# Mutating a nanobody against a DUF4174 protein

The target, a DUF4174 domain-containing protein from Alphaproteobacteria, or one domain of it: MFDQYHWKYRLLIYYYDHSDKNNKDLIKSEKFISKNKDAVDERKIIFLPINNIDSAWVLADIFNKNGFGFYLIGLDGQIKKFSKKISLLDNLFSIIDNMPMRQSEIKNYVPTQ

The starting nanobody: QVQLQESGGGVVGPGGSLRLACAFSGRTSSINAFAWFRQTPGEERDFVAAIRGSDGRTSYGDFVEGRFTITRDNAKNTVNLQMNFLKPEDTADYYCAAVPKSNTVYPEFYWGQGTQVTVSS

Co-folded model of the target and the binder:
């Protein structure tokens, strides 16, 4: 069902209350994605705004545990970062660029032991 | 762990109704939601409806257009799908699913065996 993104994309999920008619963070998030399209595409990021009533995505248990907010999901489907605050976006690309799989994408990452 | 058995499929004319039932057993404390999906040959499974265990909230696929209703009966351990105003496009295998609690957005669902719904002229 949700497998189309698995191992292909990183997800930035914004989980928000459907009843919030003037959701400024949703609007700002959409503008951030559009403004930074090349950086988003380079890092294989899909932005998914999800409200609490409209989608099979609400079946994912991660929303019951953390509530409304921003979820950065790695290629493997696990939460890499959660924040209630949109300020996560200020560091989005640096957070992703420090991940081992991202470094392997850029430079053929070799772990030190 | 969780076992699911569908029933209630069959053949019905356009505009008709069917009620599907999914009997579930096993450890439901590890389950986040129950859902119905449908599949036609050669296609991926389409989301039909879901009911969340924690609060009973429901969600429906866009093609449902208000025609189907998902409910859960805790006394009978069933999840039911009332399907009204059926169209030929609703012809498919219908699967019950249990969605486990998980820290991933790609949980491994528990699936029933499916029940065929055929809407024919």
């Amino acid at each position: 069902m949700f497998d189309q993104y698995h191992w292909k994309y990183r997800l930035l999920i914004y989980y928000y209350d459907h009843s919030d008619k003037n959701n400024k963070d949703l609007i700002k998030s959409e503008k951030f994605i559009s403004k930074n399209k090349d950086a988003v595409d380079e890092r294989k990021i899909i932005f998914l705004p999800i409200n609490n009533i409209d989608s099979a995505w609400v079946l994912a248990d991660i929303f019951n545990k953390n509530g409304f907010g921003f979820y950065l999901i790695g290629l493997d489907g696990q939460i890499k970062k959660f924040s209630k605050k949109i300020s996560l976006l200020d560091n989005l690309f640096s957070i992703i660029d420090n991940m081992p799989m991202r470094q392997s994408e850029i430079k053929n990452y070799v772990p030190t032991q | 762990q969780v076992q699911l058995q569908e029933s209630g499929g069959g053949v019905v004319g356009p505009g008709g109704s069917l009620r599907l039932a999914c009997a579930f057993s096993g450890r439901t404390s590890s389950i986040n939601a129950f859902a119905w999906f449908r599949q036609t040959p050669g296609e991926e499974r389409d989301f039909v409806a879901a009911i969340r265990g924690s609060d009973g909230r429901t969600s429906y696929g866009d093609f449902v257009e208000g025609r189907f209703t998902i409910t859960r009966d805790n006394a009978k351990n069933t999840v039911n799908l009332q399907m009204n105003f059926l169209k030929p496009e609703d012809t498919a295998d219908y699967y019950c699913a249990a969605v486990p609690k998980s820290n991933t957005v790609y949980p491994e669902f528990y699936w029933g065996q499916g029940t065929q719904v055929t809407v024919s002229s």

The site joined the target's N-terminal residues, a largely helical stretch from A56 to N64, and a loop around G77. The nanobody's CDR3 placed V105 and Y106 there, while its CDR1, CDR2 and framework lay mainly along target residues 52 to 64.

Every structure and outcome here was computed, and no affinity was measured. Residues are numbered sequentially along each chain, not by an antibody scheme. Mutations always belong to the binder, and each design was compared with the template, the best design up to that point.

Design 1. R52F+F109Y brought a predicted gain and became the template. In CDR2, R52 had only grazed the target, whereas F52 packed against target L59. In CDR3, position 109 moved its contact from target M1 to that same leucine, which framework residues F37 and F47 also reached. Surrounding a leucine with aromatic rings plausibly helped, though neither mutation could be credited alone.

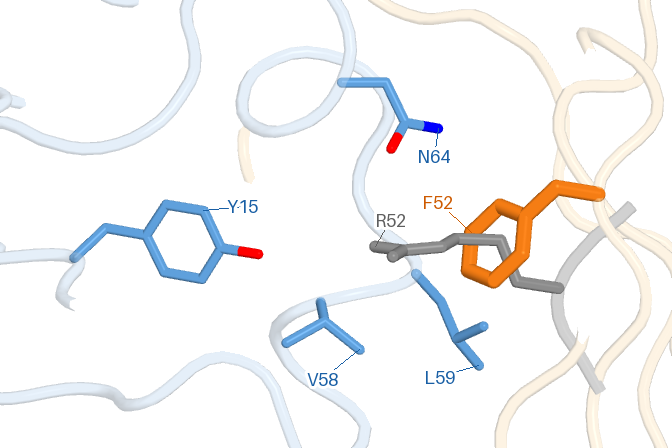
R52F beside target Y15, V58, L59 and N64, with the old side chain gray, the new one orange and target residues blue. Here and below, any dashes link polar atoms that lie close in one sampled model; the text follows the consensus of the predictions, so the two can differ.

Design 2. Y106E came out behind in the prediction. The tyrosine had nestled among target F2, Y5, H6, L11, W57 and G77. Glutamate contacted only M1 and F2, hydrogen-bonding to their backbone. Those bonds apparently could not repay the loss of a ring in largely aromatic surroundings.

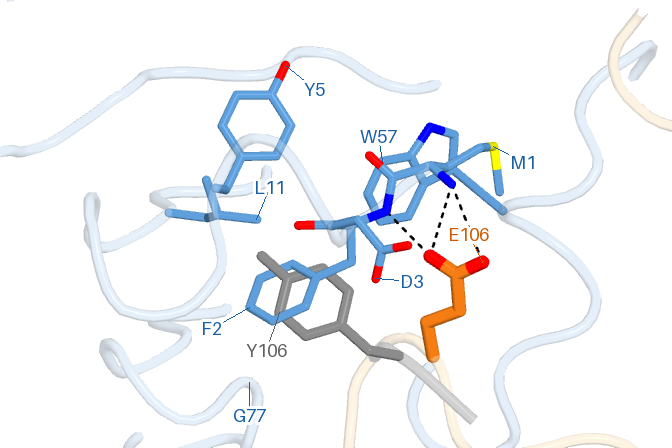
Y106E with target M1, F2, Y5, L11 and W57.

Design 3. V99M+S102K was predicted to diminish binding greatly. In the template's CDR3, V99 rested on target L59, and S102 skimmed target D61, I62 and K65. The mutant could not be placed reliably. Crowding by methionine or repulsion between lysines was conceivable, but no contacts were available to say.

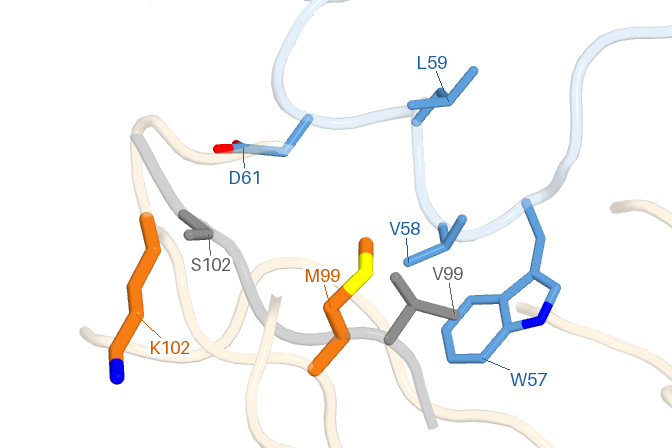
V99M+S102K near target W57, V58, L59 and D61.

Design 4. Y109N produced a predicted loss. The tyrosine had leaned on target L59, while asparagine kept no stable contact. A short, polar side chain probably could not replace the ring's cover over this hydrophobic surface.

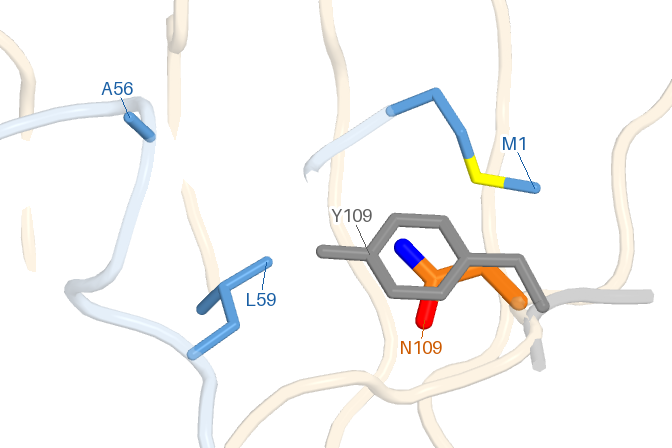
Y109N with target M1, A56 and L59.

Design 5. For V105Q+Y106W, the predicted effect was strongly negative. V105 had fitted against target W57, I62 and I73 and shared a backbone hydrogen bond with G77. With a polar glutamine there and a larger ring next door, no dependable binding mode emerged. Either change might have spoiled the fit.

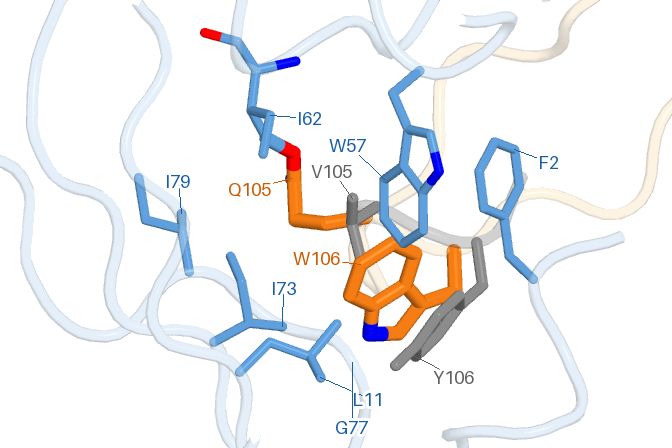
V105Q+Y106W among target F2, L11, W57, I62, I73 and G77.

Design 6. N103G+T104S was predicted to boost binding substantially and became the template. N103 had made only glancing contacts, but the G103 backbone hydrogen-bonded to target D61. Where T104 had packed on target G77, S104 hydrogen-bonded to its backbone, and binder P107 settled onto target A60. Smaller residues may have let CDR3 sit more snugly, although their separate contributions were unknown.

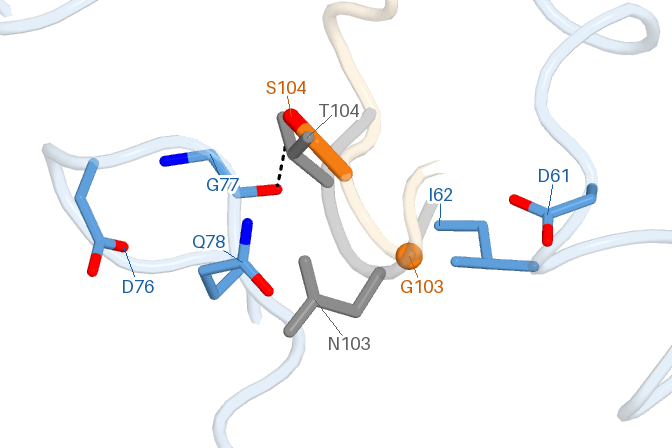
N103G+T104S with target D61, I62, G77 and Q78.

Design 7. Y106I came out far behind in the prediction. The tyrosine's contacts, from target F2 through W57, gave way to an uncertain pose. Hydrophobicity alone thus seemed insufficient, since branched isoleucine lacks the reach and flat face of tyrosine.

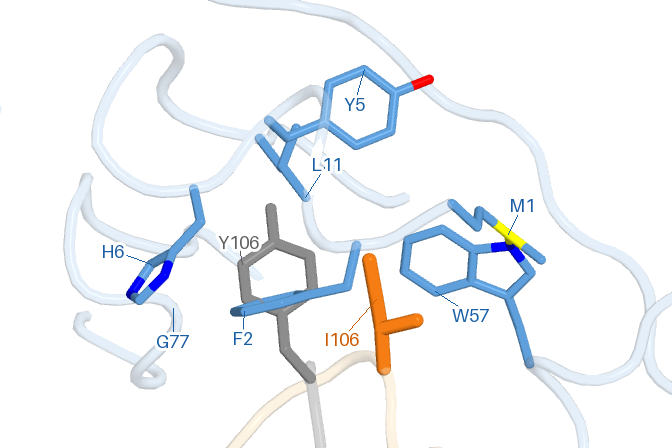
Y106I among target F2, Y5, H6, L11 and W57.

Design 8. S104G+Y106N gave a large predicted loss. Glycine gave up the serine's hydrogen bond to target G77. N106 bonded to target Q78 and the D76 backbone, but abandoned Y5, H6, L11 and W57. As with glutamate, new polar contacts did not appear to replace aromatic packing, though the glycine may have shared the blame.

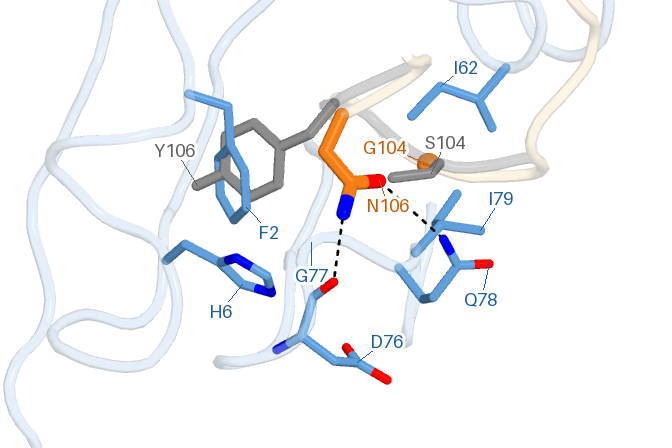
S104G+Y106N with target F2, H6, D76, G77 and Q78.

Design 9. N32M+P107L was predicted to be very harmful. In CDR1, N32 had hydrogen-bonded to target N64 and the L59 backbone, whereas methionine offered only packing. L107 retained the contact with target A60 and added L59, yet binder K101 and S102 let go of target D61. Lost polar bonds and an altered CDR3 shape were both plausible causes.

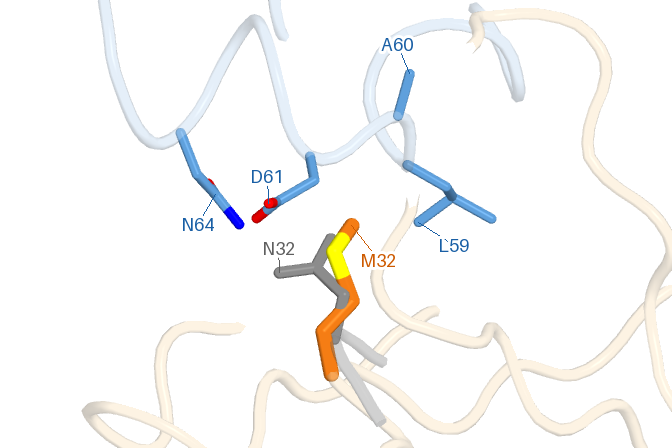
N32M beside target L59, A60, D61 and N64.

Design 10. R57L+S59G was predicted to be harmless but no real help, so the template stayed. These CDR2 residues had only brushed the target, R57 at N64 and S59 at N52, I53 and V58. Neither replacement held a contact, suggesting that there had been little to lose.

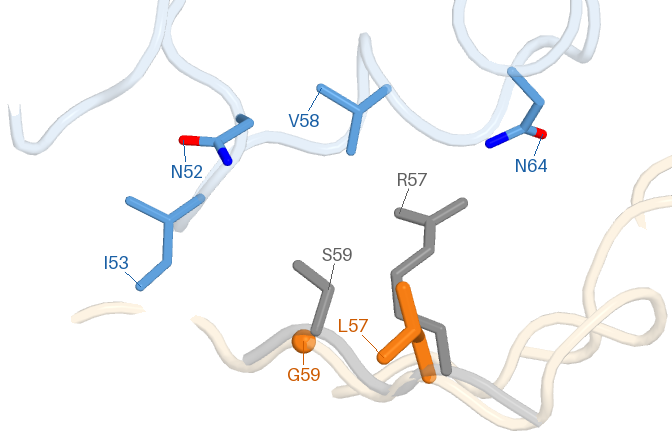
R57L+S59G near target N52, I53, V58 and N64.

Design 11. P107A led to a large predicted loss. Proline had rested against target A60, and alanine made no lasting contact. That seemed little to explain so much. Because proline restricts the backbone, it may also have held the neighboring V105 and Y106 in position.

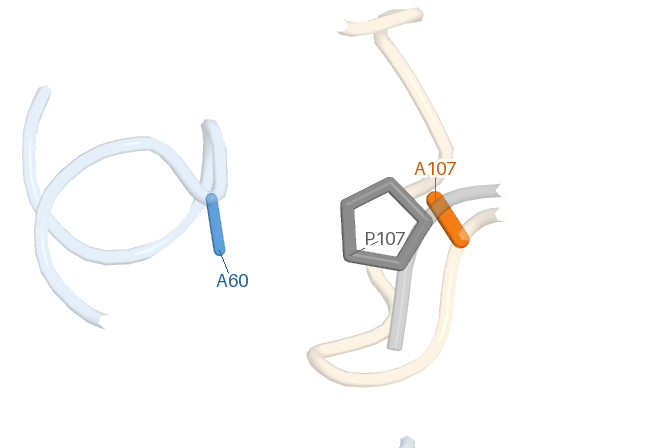
P107A opposite target A60.

Design 12. P107F+Y109W fell well behind in the prediction. F107 still touched target A60, and W109 touched target M1 and L59, as the template's tyrosine did. Elsewhere, binder G103 lost its bond to target D61, and binder F47 and F52 lost some packing. Extra bulk or the missing proline may have unsettled the interface.

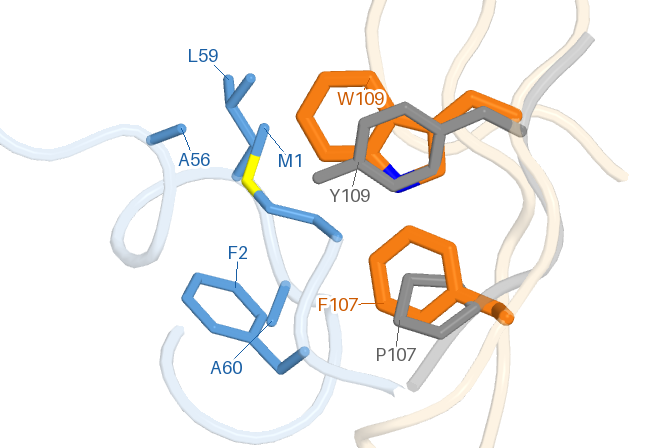
P107F+Y109W with target M1, A56, L59 and A60.

Design 13. N32K was predicted to diminish binding sharply. Lysine hydrogen-bonded to the backbone of target L59 and A60 but lost the asparagine's contacts with D61 and N64. The nanobody shifted, pulling its F37 off target M1 and A56. Like methionine, lysine was probably too long for a spot suited to a compact amide.

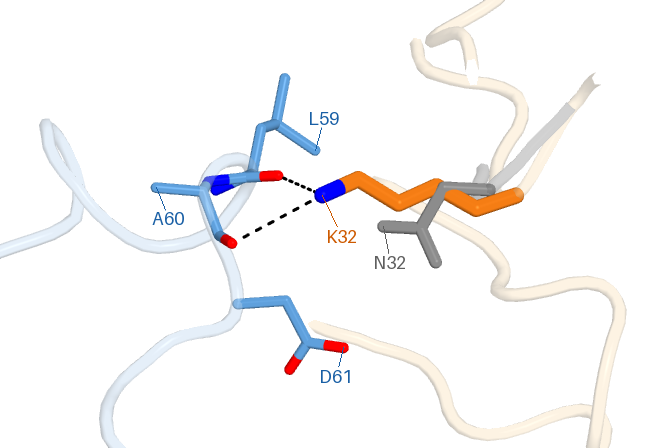
N32K near target L59, A60 and D61, with the old binder laid onto the new pose.

Design 14. N32R+Y106R had a strongly negative predicted effect. The arginines replaced both the amide that bonded to target L59 and N64 and the ring that lay against target F2 and W57. No trustworthy pose remained. Their effects could not be separated, but both positions had already resisted charged residues.

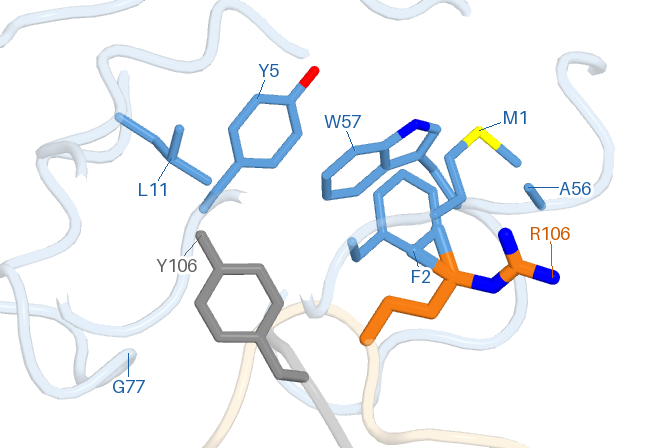
Y106R among target M1, F2, Y5, L11 and W57.

Design 15. V105Y resulted in a heavy predicted loss. In this template, valine was enclosed by target W57, I62, F63, I73 and G77. With tyrosine, the complex could not be modelled convincingly. The pocket likely had too little room for a large ring with a polar tip.

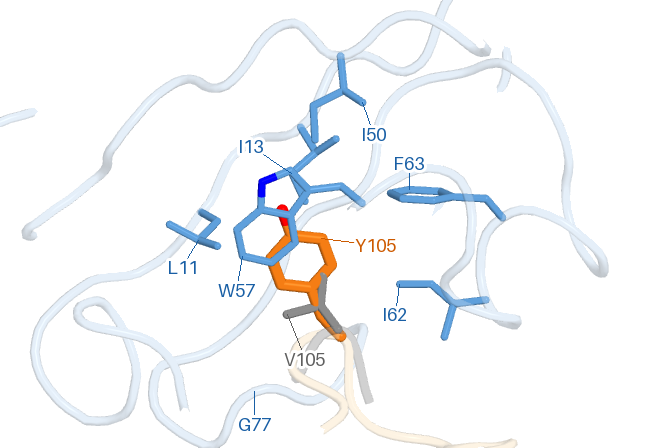
V105Y among target L11, I13, W57, I62, F63 and G77.

Design 16. S59I came out ahead in the prediction and became the template. Serine had hardly engaged the target, but isoleucine packed against target I53. Binder F47 also gained contact with target D54, and binder A50 with target L59. A hydrophobic side chain seemed to fill space that serine, and earlier glycine, had left unused.

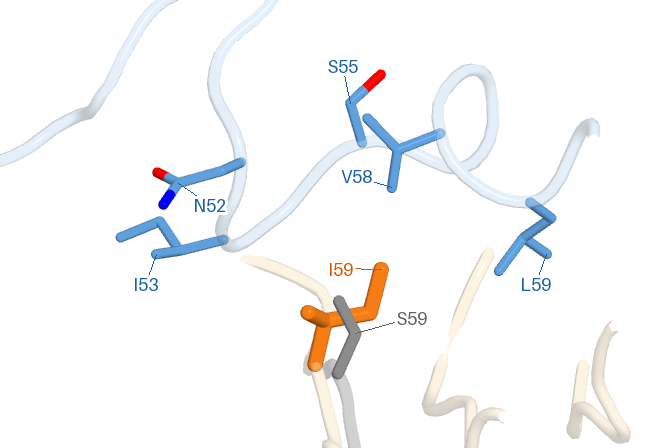
S59I with target N52, I53, V58 and L59.

Design 17. F52T+G103S was predicted to be harmful. Threonine surrendered the phenylalanine's packing on target V58, L59 and N64, and binder F37 lost target A56 and L59. S103 bonded to target Q78 in place of the glycine's backbone bond to D61. Either the thinner hydrophobic cover or the altered loop could have been responsible.

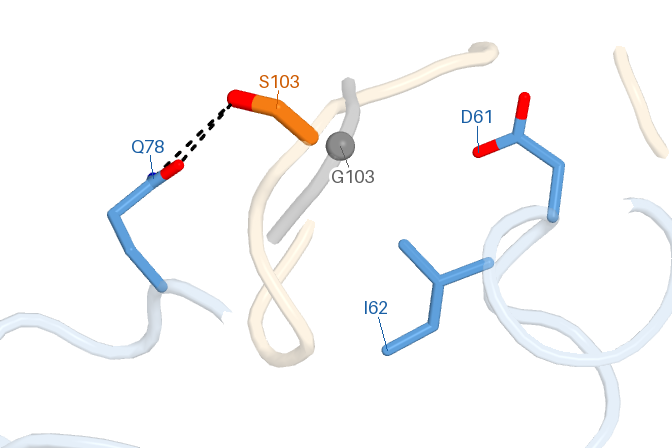
G103S with target D61, I62 and Q78.

Design 18. With F52W+S104G, the predicted effect was negative. Tryptophan kept target V58 and L59 but not N64. Binder N32 also lost its bond to N64, and binder F37 and F47 came off L59. G104 again lacked the serine's bond to target G77. The larger ring may have displaced its neighbors, but its cost was not isolated.

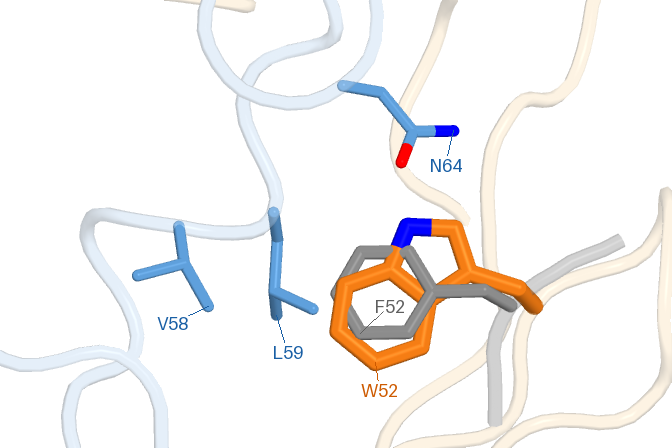
F52W beside target V58, L59 and N64.

Design 16 was the best overall, carrying R52F+S59I+N103G+T104S+F109Y. It came out far ahead of the start in the prediction, with a confidently modelled interface.

Its sequence: QVQLQESGGGVVGPGGSLRLACAFSGRTSSINAFAWFRQTPGEERDFVAAIFGSDGRTIYGDFVEGRFTITRDNAKNTVNLQMNFLKPEDTADYYCAAVPKSGSVYPEYYWGQGTQVTVSS

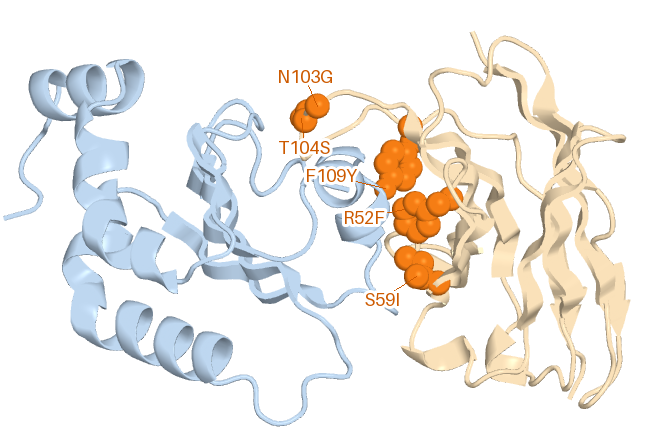
The final complex, with the target pale blue, the binder pale orange and side chains that differ from the start as orange spheres.

So what did this target want? In CDR3, the predictions favored a compact hydrophobic valine at 105 for the pocket by target W57 and I62, tyrosine at 106 against the target's N-terminal aromatics, and proline at 107. They also preferred the small G103 and S104 pair, bonding to target D61 and G77, and the short amide of binder N32, bonding to target N64 and the L59 backbone.

Around target L59 and M1, the predictions favored hydrophobic cover from binder F37, F47, F52, V99 and Y109, extended by binder I59 onto target I53, although F37 and F47 were never varied. They argued against long side chains at binder position 32, a bulky ring at 105, a short polar residue at 109, and every tested replacement of Y106 or P107, even those that added new hydrogen bonds or packing.